# Shaping a nanobody against the loops of YjgF

The starting design is a 113-residue nanobody set against surface loops of the putative translation initiation inhibitor YjgF. All the structures and changes in binding described here come from computation, not measurement.

Target sequence: MSNRAAIHTDKAPAAIGPYSQAIKAGNTIYLSGQIPLDPATMTLVDGGIEAQARRVFENMAAVCKAAGGSLGDMVKLNLYLTDLANFEAVNEAMKEFFDAPYPARAAIGISQLPKGSLLEAEGIMVLGD

Starting nanobody: QVQLQESGGGLVQAGGSLRLSCAASGNSYSIYALGWYRQAPGKEREFVAAISRDGITHYADSVKGRFTISRDNAKNTVYLQMNSLKPEDTAVYYCASIYGDYWGQGTQVTVSS

Here is the predicted structure of the unmutated complex.
């Protein structure tokens, strides 16, 4: 049986439902989707897509840290946008939070996200031995 | 159409108890996770407690052990049992959809010393 552990941090929004913020299985960590919710207030951040993208990656970074790594350990990133016109703003935010080599990525348009979020992101992180 | 209607607020002495109710109607996604926020005069609105339809709960540290959130899925009603109330708990309490973008109108809770 592979090692399996739930990851939790108060520095990211609480998981209110049948899911974990992330699950670590061996050296692979599967992160739940993050929306731009402030973990202290549990409300969406103000400021449009630029602020929302920053908050999303900050929430993901907090989960990565709780799992024993950082955003630099992300190998896969899935981006969900309610409007693909926001794609370039999300790219600019990614350049602030990630360095090359960038994670493998998908970016797709979808009809809606929780709380009316403009962006949700999920991904996979792999720790070294 | 999502509707959230709070009731049960009032004036209570410190150490006392109140029970708030929130009757919810709307699509299953918007009312899946419901909870309570509160806002005292001059302060930011803060999270209090939440419960999913499956009974998974989360509480703010300031209310753990004193407040209990529960839910009657047949009535789509969420309850906040508030025990050992303190003057610091004085606020307008709002029922909210945790993953939707919907809020009730609020109910006043006043805890006198």
């Amino acid at each position: 049986m592979s090692n399996r552990a739930a990851i939790h941090t108060d520095k990211a929004p609480a998981a209110i439902g049948p899911y974990s913020q992330a699950i670590k299985a061996g050296n692979t960590i599967y992160l739940s989707g993050q929306i731009p919710l402030d973990p202290a207030t549990m409300t969406l951040v103000d400021g449009g897509i630029e602020a929302q993208a920053r908050r999303v990656f900050e929430n993901m970074a907090a989960v990565c840290k709780a799992a024993g790594g950082s955003l630099g350990d992300m190998v896969k990133l899935n981006l969900y946008l309610t409007d693909l016109a926001n794609f370039e703003a999300v790219n600019e935010a990614m350049k602030e939070f990630f360095d090359a080599p960038y994670p493998a990525r998908a970016a797709i348009g979808i009809s809606q996200l929780p709380k009316g979020s403009l962006l949700e992101a999920e991904g996979i992180m792999v720790l070294g031995d | 159409q999502v509707q959230l209607q709070e009731s049960g607020g009032g004036l209570v002495q410190a150490g006392g108890s109140l029970r708030l109710s929130c009757a919810a109607s709307g699509n299953s996604y918007s009312i899946y996770a419901l909870g309570w926020y509160r806002q005292a005069p001059g302060k930011e609105r803060e999270f209090v407690a939440a419960i999913s339809r499956d009974g998974i709960t989360h509480y703010a540290d300031s209310v753990k052990g004193r407040f209990t959130i529960s839910r009657d899925n047949a009535k789509n009603t969420v309850y906040l049992q508030m025990n050992s109330l303190k003057p610091e708990d004085t606020a307008v309490y709002y029922c909210a959809s945790i993953y939707g973008d919907y809020w009730g109108q609020g109910t006043q809770v006043t805890v006198s010393s």

Residues are numbered sequentially along each chain, not by an antibody scheme.

The nanobody's CDR2 covers the target loop from A14 to P18, with CDR1 residue Y32 alongside. Framework residues Y37, F47 and W103 meet target M42 and T43, while binder Y29 rests on target P114. CDR3 makes backbone hydrogen bonds with target K115, and its Y99 also hydrogen-bonds to target Y19 and the I16 backbone. Each mutant is compared with the parent sequence, meaning the best design so far.

## The CDR3 tip and the loops beside it

Provided I56T/I98F/Y99W is present, the binder's hold on the target is predicted to tighten. Binder I98 offers only a backbone hydrogen bond to target K115; F98 keeps it and lays its ring against target I16, M42 and K115. The hydroxyl-bearing T56 gives up target P18 but hydrogen-bonds to the G17 backbone, and binder D54 now meets P18.

There are costs: W99 loses the tyrosine's bond to target Y19 and its packing against I16 and P114, and binder S97 and G100 lose their bonds to K115. The new nonpolar contact and hydrogen bond plausibly outweigh these losses, though no single substitution can be credited. This mutant becomes the parent sequence.

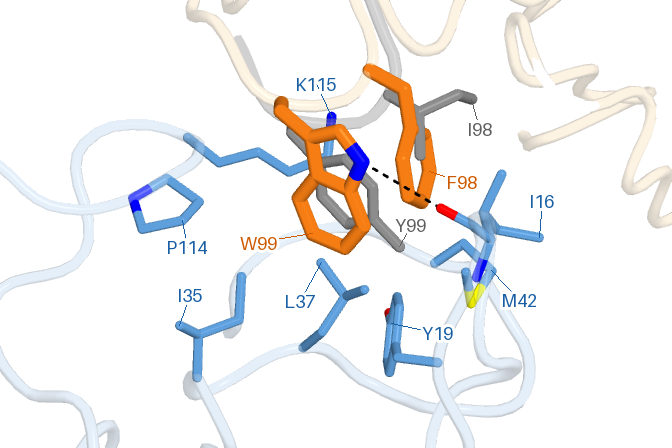
Y99W and I98F near target I16, Y19, M42 and K115, with old side chains gray, new ones orange and target residues blue. Here and below, any dashes link polar atoms that lie close in one sampled model; the text follows the consensus of the predictions, so the two can differ.

Introducing Y29M/S52H sharply decreases the predicted affinity. In the parent, binder Y29 grazes target P114 and the small S52 lies against I16. Histidine may crowd that loop, but the mutant cannot be placed reliably, so the cause is uncertain. The parent is kept.

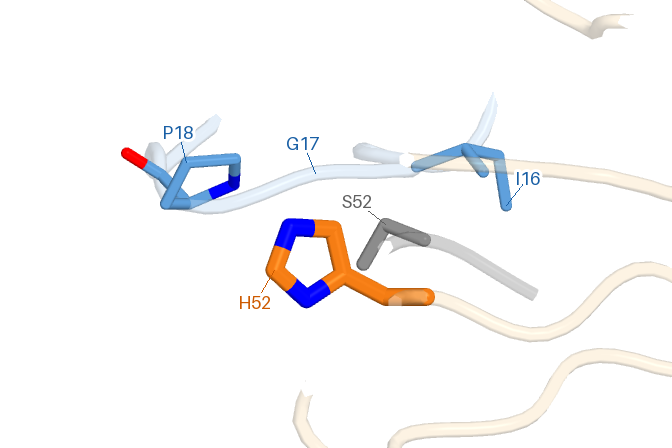
S52H beside target I16, G17 and P18.

## The CDR1 edge and the CDR2 face

Following Y32D/T57I, the modelled complex shows improved binding. Binder Y32 leans on target P18, whereas D32 has no lasting contact, and position 57 has none before or after. Elsewhere, binder T56 gains target I16 and W99 gains I35. The loops may settle differently, but the contacts at the substituted positions do not explain the gain. Both substitutions are carried forward.

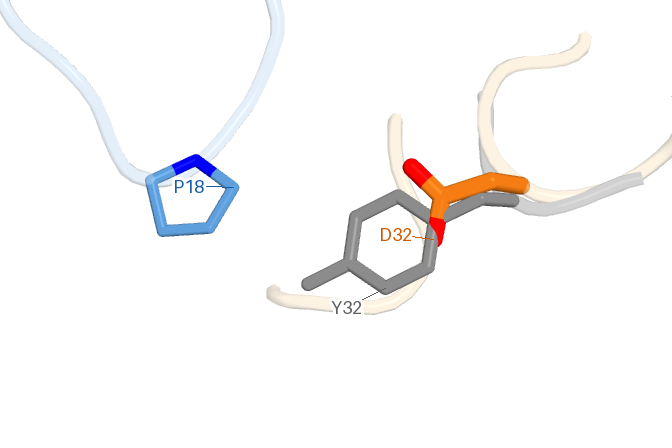
Y32D beside target P18.

Swapping in D54Y/H58R is expected to leave a much weaker binder. Binder R58 keeps the histidine's contacts with target A14 and I16 and adds a hydrogen bond to the A15 backbone. However, Y54 touches only target P18 where aspartate also touched G17, and binder S52 loses I16. Larger side chains may spoil the close fit of CDR2, and an extra hydrogen bond does not rescue the pair. Neither is retained.

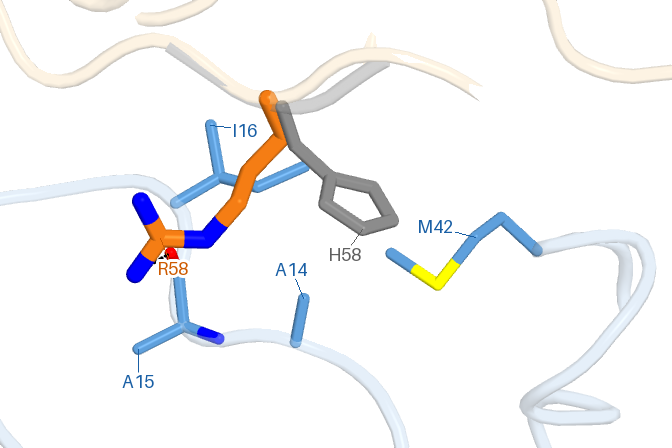
H58R near target A14, A15, I16 and M42.

## Around target P114 and K115

Per the model, Y29K/D101Y probably impairs recognition severely. The mutant removes the binder's ring from target P114 and its acid from beside K115, while bringing a positive charge into the same region. Poorer charge complementarity is a reasonable guess, though there is no dependable bound structure to check it against. The parent stands.

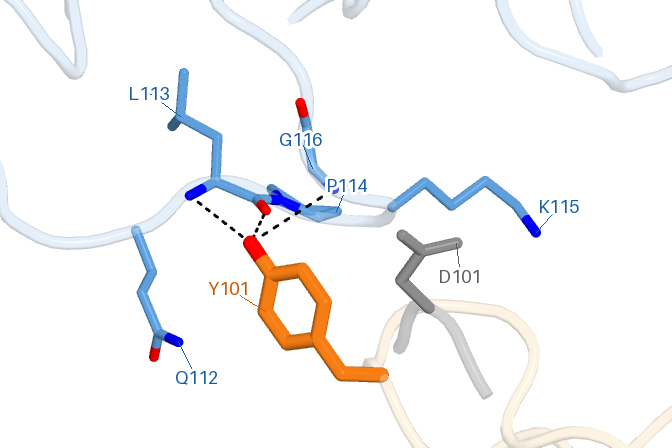
D101Y beside the target segment from Q112 to G116.

With Y29F/G100A present, the computed hold on the target tightens. Binder F29 still rests on target P114, so this contact does not need the tyrosine hydroxyl. A100 gives up the glycine's faint touch on K115. Binder D101 now forms a salt bridge with that lysine and H58 reaches target M42, although W99 loses its bond to the I16 backbone. Alanine restricts backbone motion and might help position D101, but the two substitutions are not tested apart. The pair joins the parent sequence.

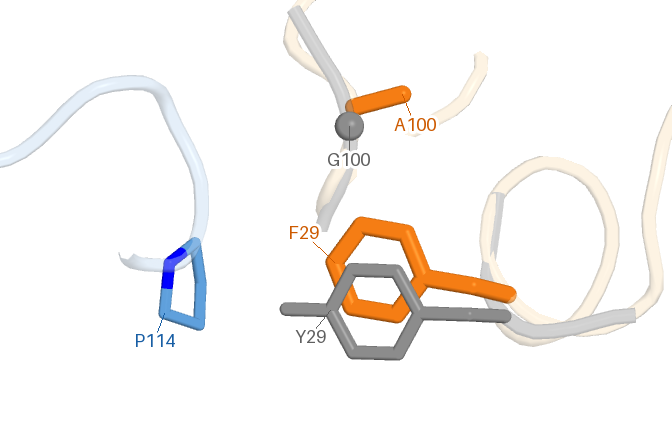
Y29F and G100A with target P114.

## Between target I16 and M42

Introducing S52N/F98V greatly lowers the predicted affinity. The parent's F98 now spans target I16, L37, M42 and K115, whereas the shorter valine keeps only the backbone bond. Binder N52 touches target G17 instead of I16, and both the salt bridge and the H58 contact with M42 disappear. Binder S97 and W99 regain hydrogen bonds, but these apparently cannot replace the lost interactions. The mutant is set aside.

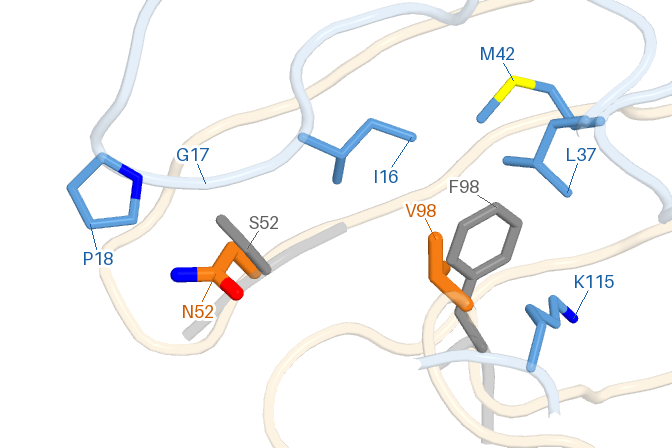
F98V and S52N near target I16, G17, L37, M42 and K115.

Following D54M/F98Y/W99E, modelled binding is badly impaired, and no trustworthy arrangement of the complex emerges. The parent's W99 lies against target I35 and P114, a nonpolar setting that probably suits glutamate poorly. The binder residues facing target G17 and M42 change too, so blame cannot be assigned. The parent is unchanged.

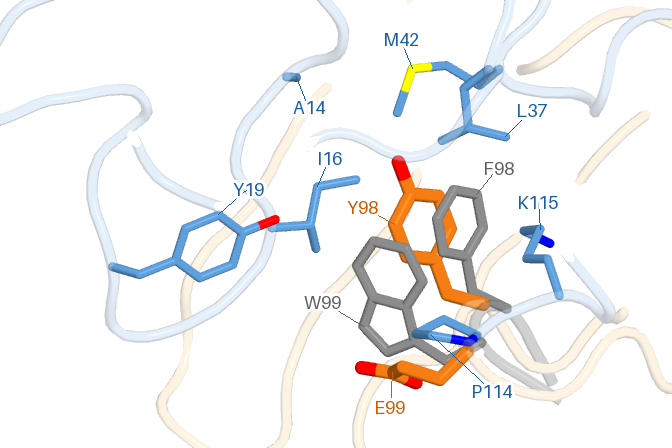
F98Y and W99E among target I16, Y19, M42, P114 and K115.

Swapping in D54K/F98R gives a far weaker predicted binder, again with uncertain placement. Lysine replaces the binder's short acid at target G17 and P18, and arginine replaces the ring beside I16 and M42. A positive charge among nonpolar groups and next to target K115 is likely to be costly. Neither substitution is adopted.

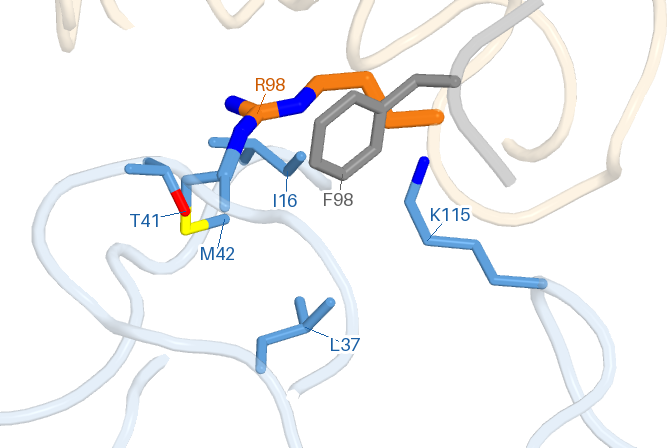
F98R near target I16, L37, M42 and K115.

According to the model, S52T/F98E probably harms recognition greatly. Binder E98 forms a salt bridge with target K115 and still touches I16, but loses L37 and M42. T52 only brushes target G17. The whole nanobody shifts: its framework gains contacts, but F29 and D54 leave the target and binder E44 approaches the like-charged target D38. Pairing with the lysine seems a poor exchange for the parent's fit, and the parent is kept.

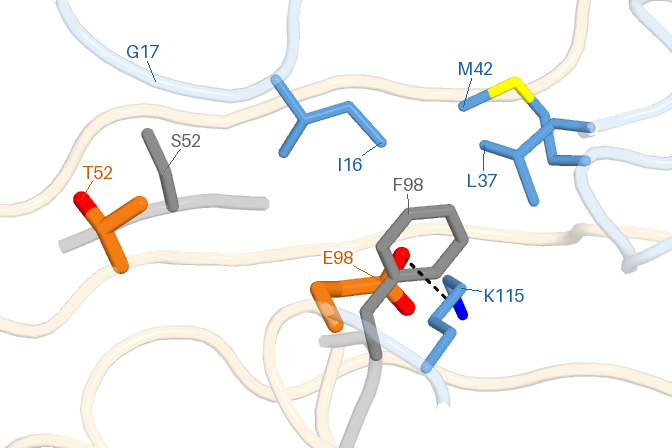
F98E and S52T near target I16, G17, M42 and K115.

Provided F29L/F98Y is present, the hold is expected to loosen markedly. Binder L29 fails to stay on target P114. Y98 keeps I16, M42 and the backbone bond but no longer lies against L37 or K115. Despite a few new contacts elsewhere, binder T56 loses target G17 and H58 loses M42. The added hydroxyl may unsettle the fit, or the missing ring at 29 may be responsible. The pair is not carried forward.

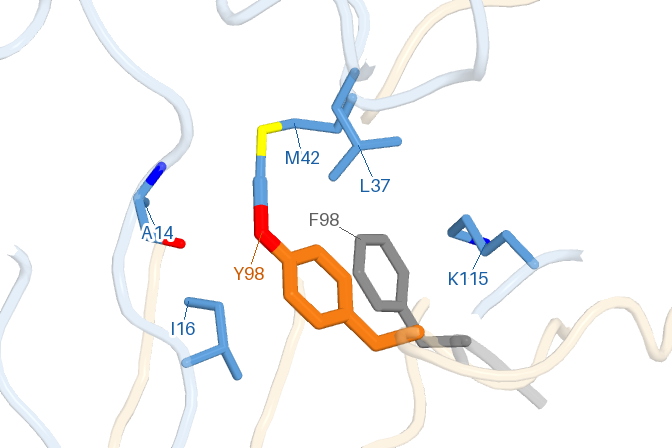
F98Y near target A14, I16, L37, M42 and K115.

Introducing S52N/F98M/D101L cuts the predicted affinity steeply and leaves the binding geometry unresolved. Binder L101 cannot form the salt bridge to target K115, flexible M98 may fill space less well than a ring, and N52 alters a contact with target I16. Any of these could contribute. The parent remains.

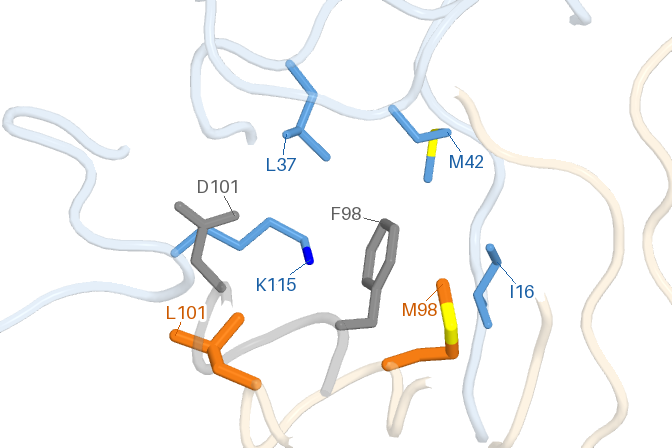
F98M and D101L near target I16, L37, M42 and K115.

## The G17–P18 turn and neighbouring loops

Following S52R/T56L/F98N, computed binding is severely impaired, with no reliable position for the nanobody. All three parent residues touch target I16. Arginine adds bulk there, leucine lacks the hydroxyl that can bond to the target's G17 backbone, and asparagine puts a polar group in nonpolar surroundings. These are plausible costs only. The mutant is dropped.

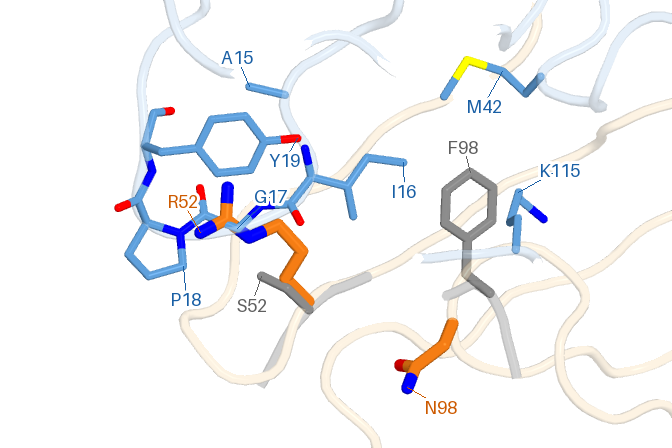
F98N and S52R, overlaid on the parent's pose, near target I16, G17, M42 and K115.

Swapping in F29V/D54Y is predicted to leave a much poorer binder. Binder V29 has no lasting contact with target P114. As before, Y54 keeps P18 but loses G17, and binder S52 loses I16; H58 also leaves M42. New contacts from binder Y37 and W99 do not compensate. The recurring pattern suggests that tyrosine at 54 disturbs CDR2, although it is never tested alone. The parent is retained.

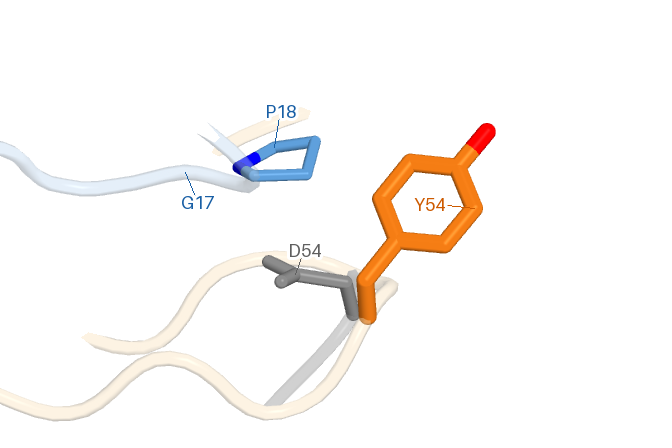
D54Y beside target G17 and P18.

Per the model, A33S/F98P probably weakens recognition greatly, and the bound arrangement is uncertain. Binder A33 only skims target I16, so its replacement looks mild. Proline at 98 removes both the aromatic ring and the backbone NH, and may distort CDR3 where it meets target K115. Neither substitution is kept.

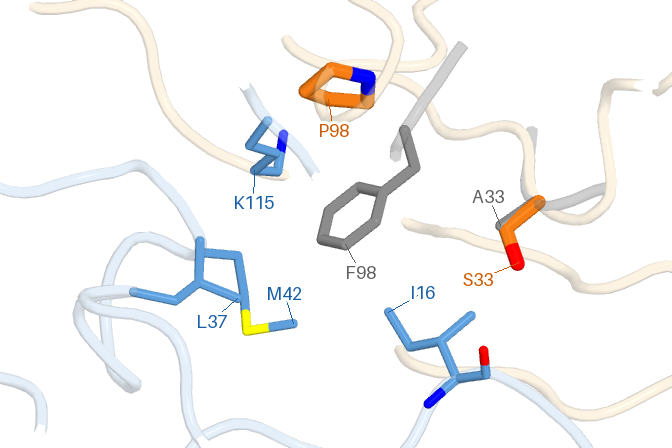
F98P and A33S, overlaid on the parent's pose, near target I16, L37, M42 and K115.

With S28A/F98I present, the predicted hold loosens, though less drastically. Binder position 28 makes no lasting contact in either form. I98, the original residue, keeps only the backbone bond to target K115. As with valine, the salt bridge and the H58 contact with target M42 vanish while S97 and W99 regain hydrogen bonds. Loss of the phenylalanine is the likelier cause, and the parent stays.

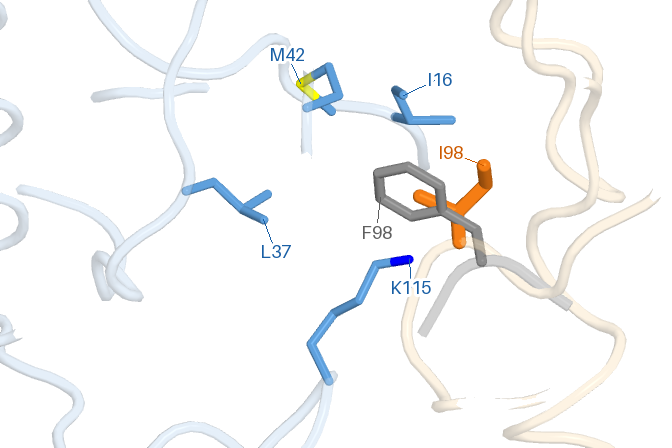
F98I near target I16, L37, M42 and K115.

## What the target asks of a binder

The best design carries Y29F/Y32D/I56T/T57I/I98F/Y99W/G100A. It is predicted to bind far better than the starting nanobody, and its interface is modelled with confidence.

Final nanobody: QVQLQESGGGLVQAGGSLRLSCAASGNSFSIDALGWYRQAPGKEREFVAAISRDGTIHYADSVKGRFTISRDNAKNTVYLQMNSLKPEDTAVYYCASFWADYWGQGTQVTVSS

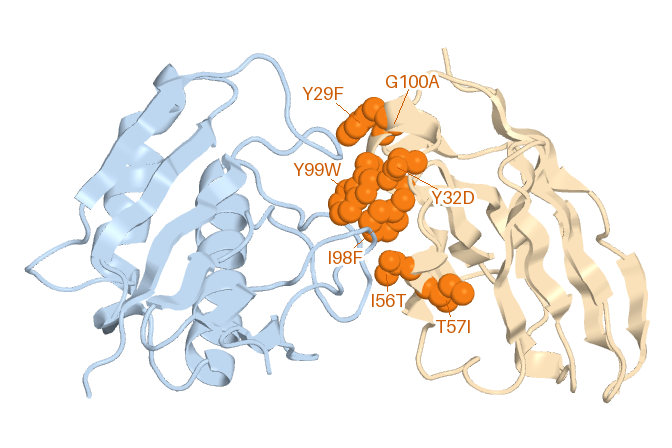
The whole final complex, with the target pale blue, the binder pale orange and side chains that differ from the start as orange spheres.

The predictions favor phenylalanine at binder position 98, spanning target I16, L37, M42 and K115. Every mutant that replaces it fares worse, though each also carries another substitution. Around it, the favored design places W99 against target I35 and P114, an aromatic ring at 29 on P114, and an acid at 101 paired with K115. The backbones of binder 98 and 99 also hydrogen-bond to that lysine.

Along target I16 to P18, the predictions favor compact binder side chains: A50, S52, D54 and a T56 that bonds to the G17 backbone. Binder H58 bridges target A14, I16 and M42, while the untested framework residues Y37 and F47 hold the M42 loop.

The predictions disfavor added bulk at binder 52 and 54, loss of the ring at 29 or the acid at 101, and charged or smaller residues at 98. A new hydrogen bond or salt bridge is not expected to help when it comes at the expense of close packing.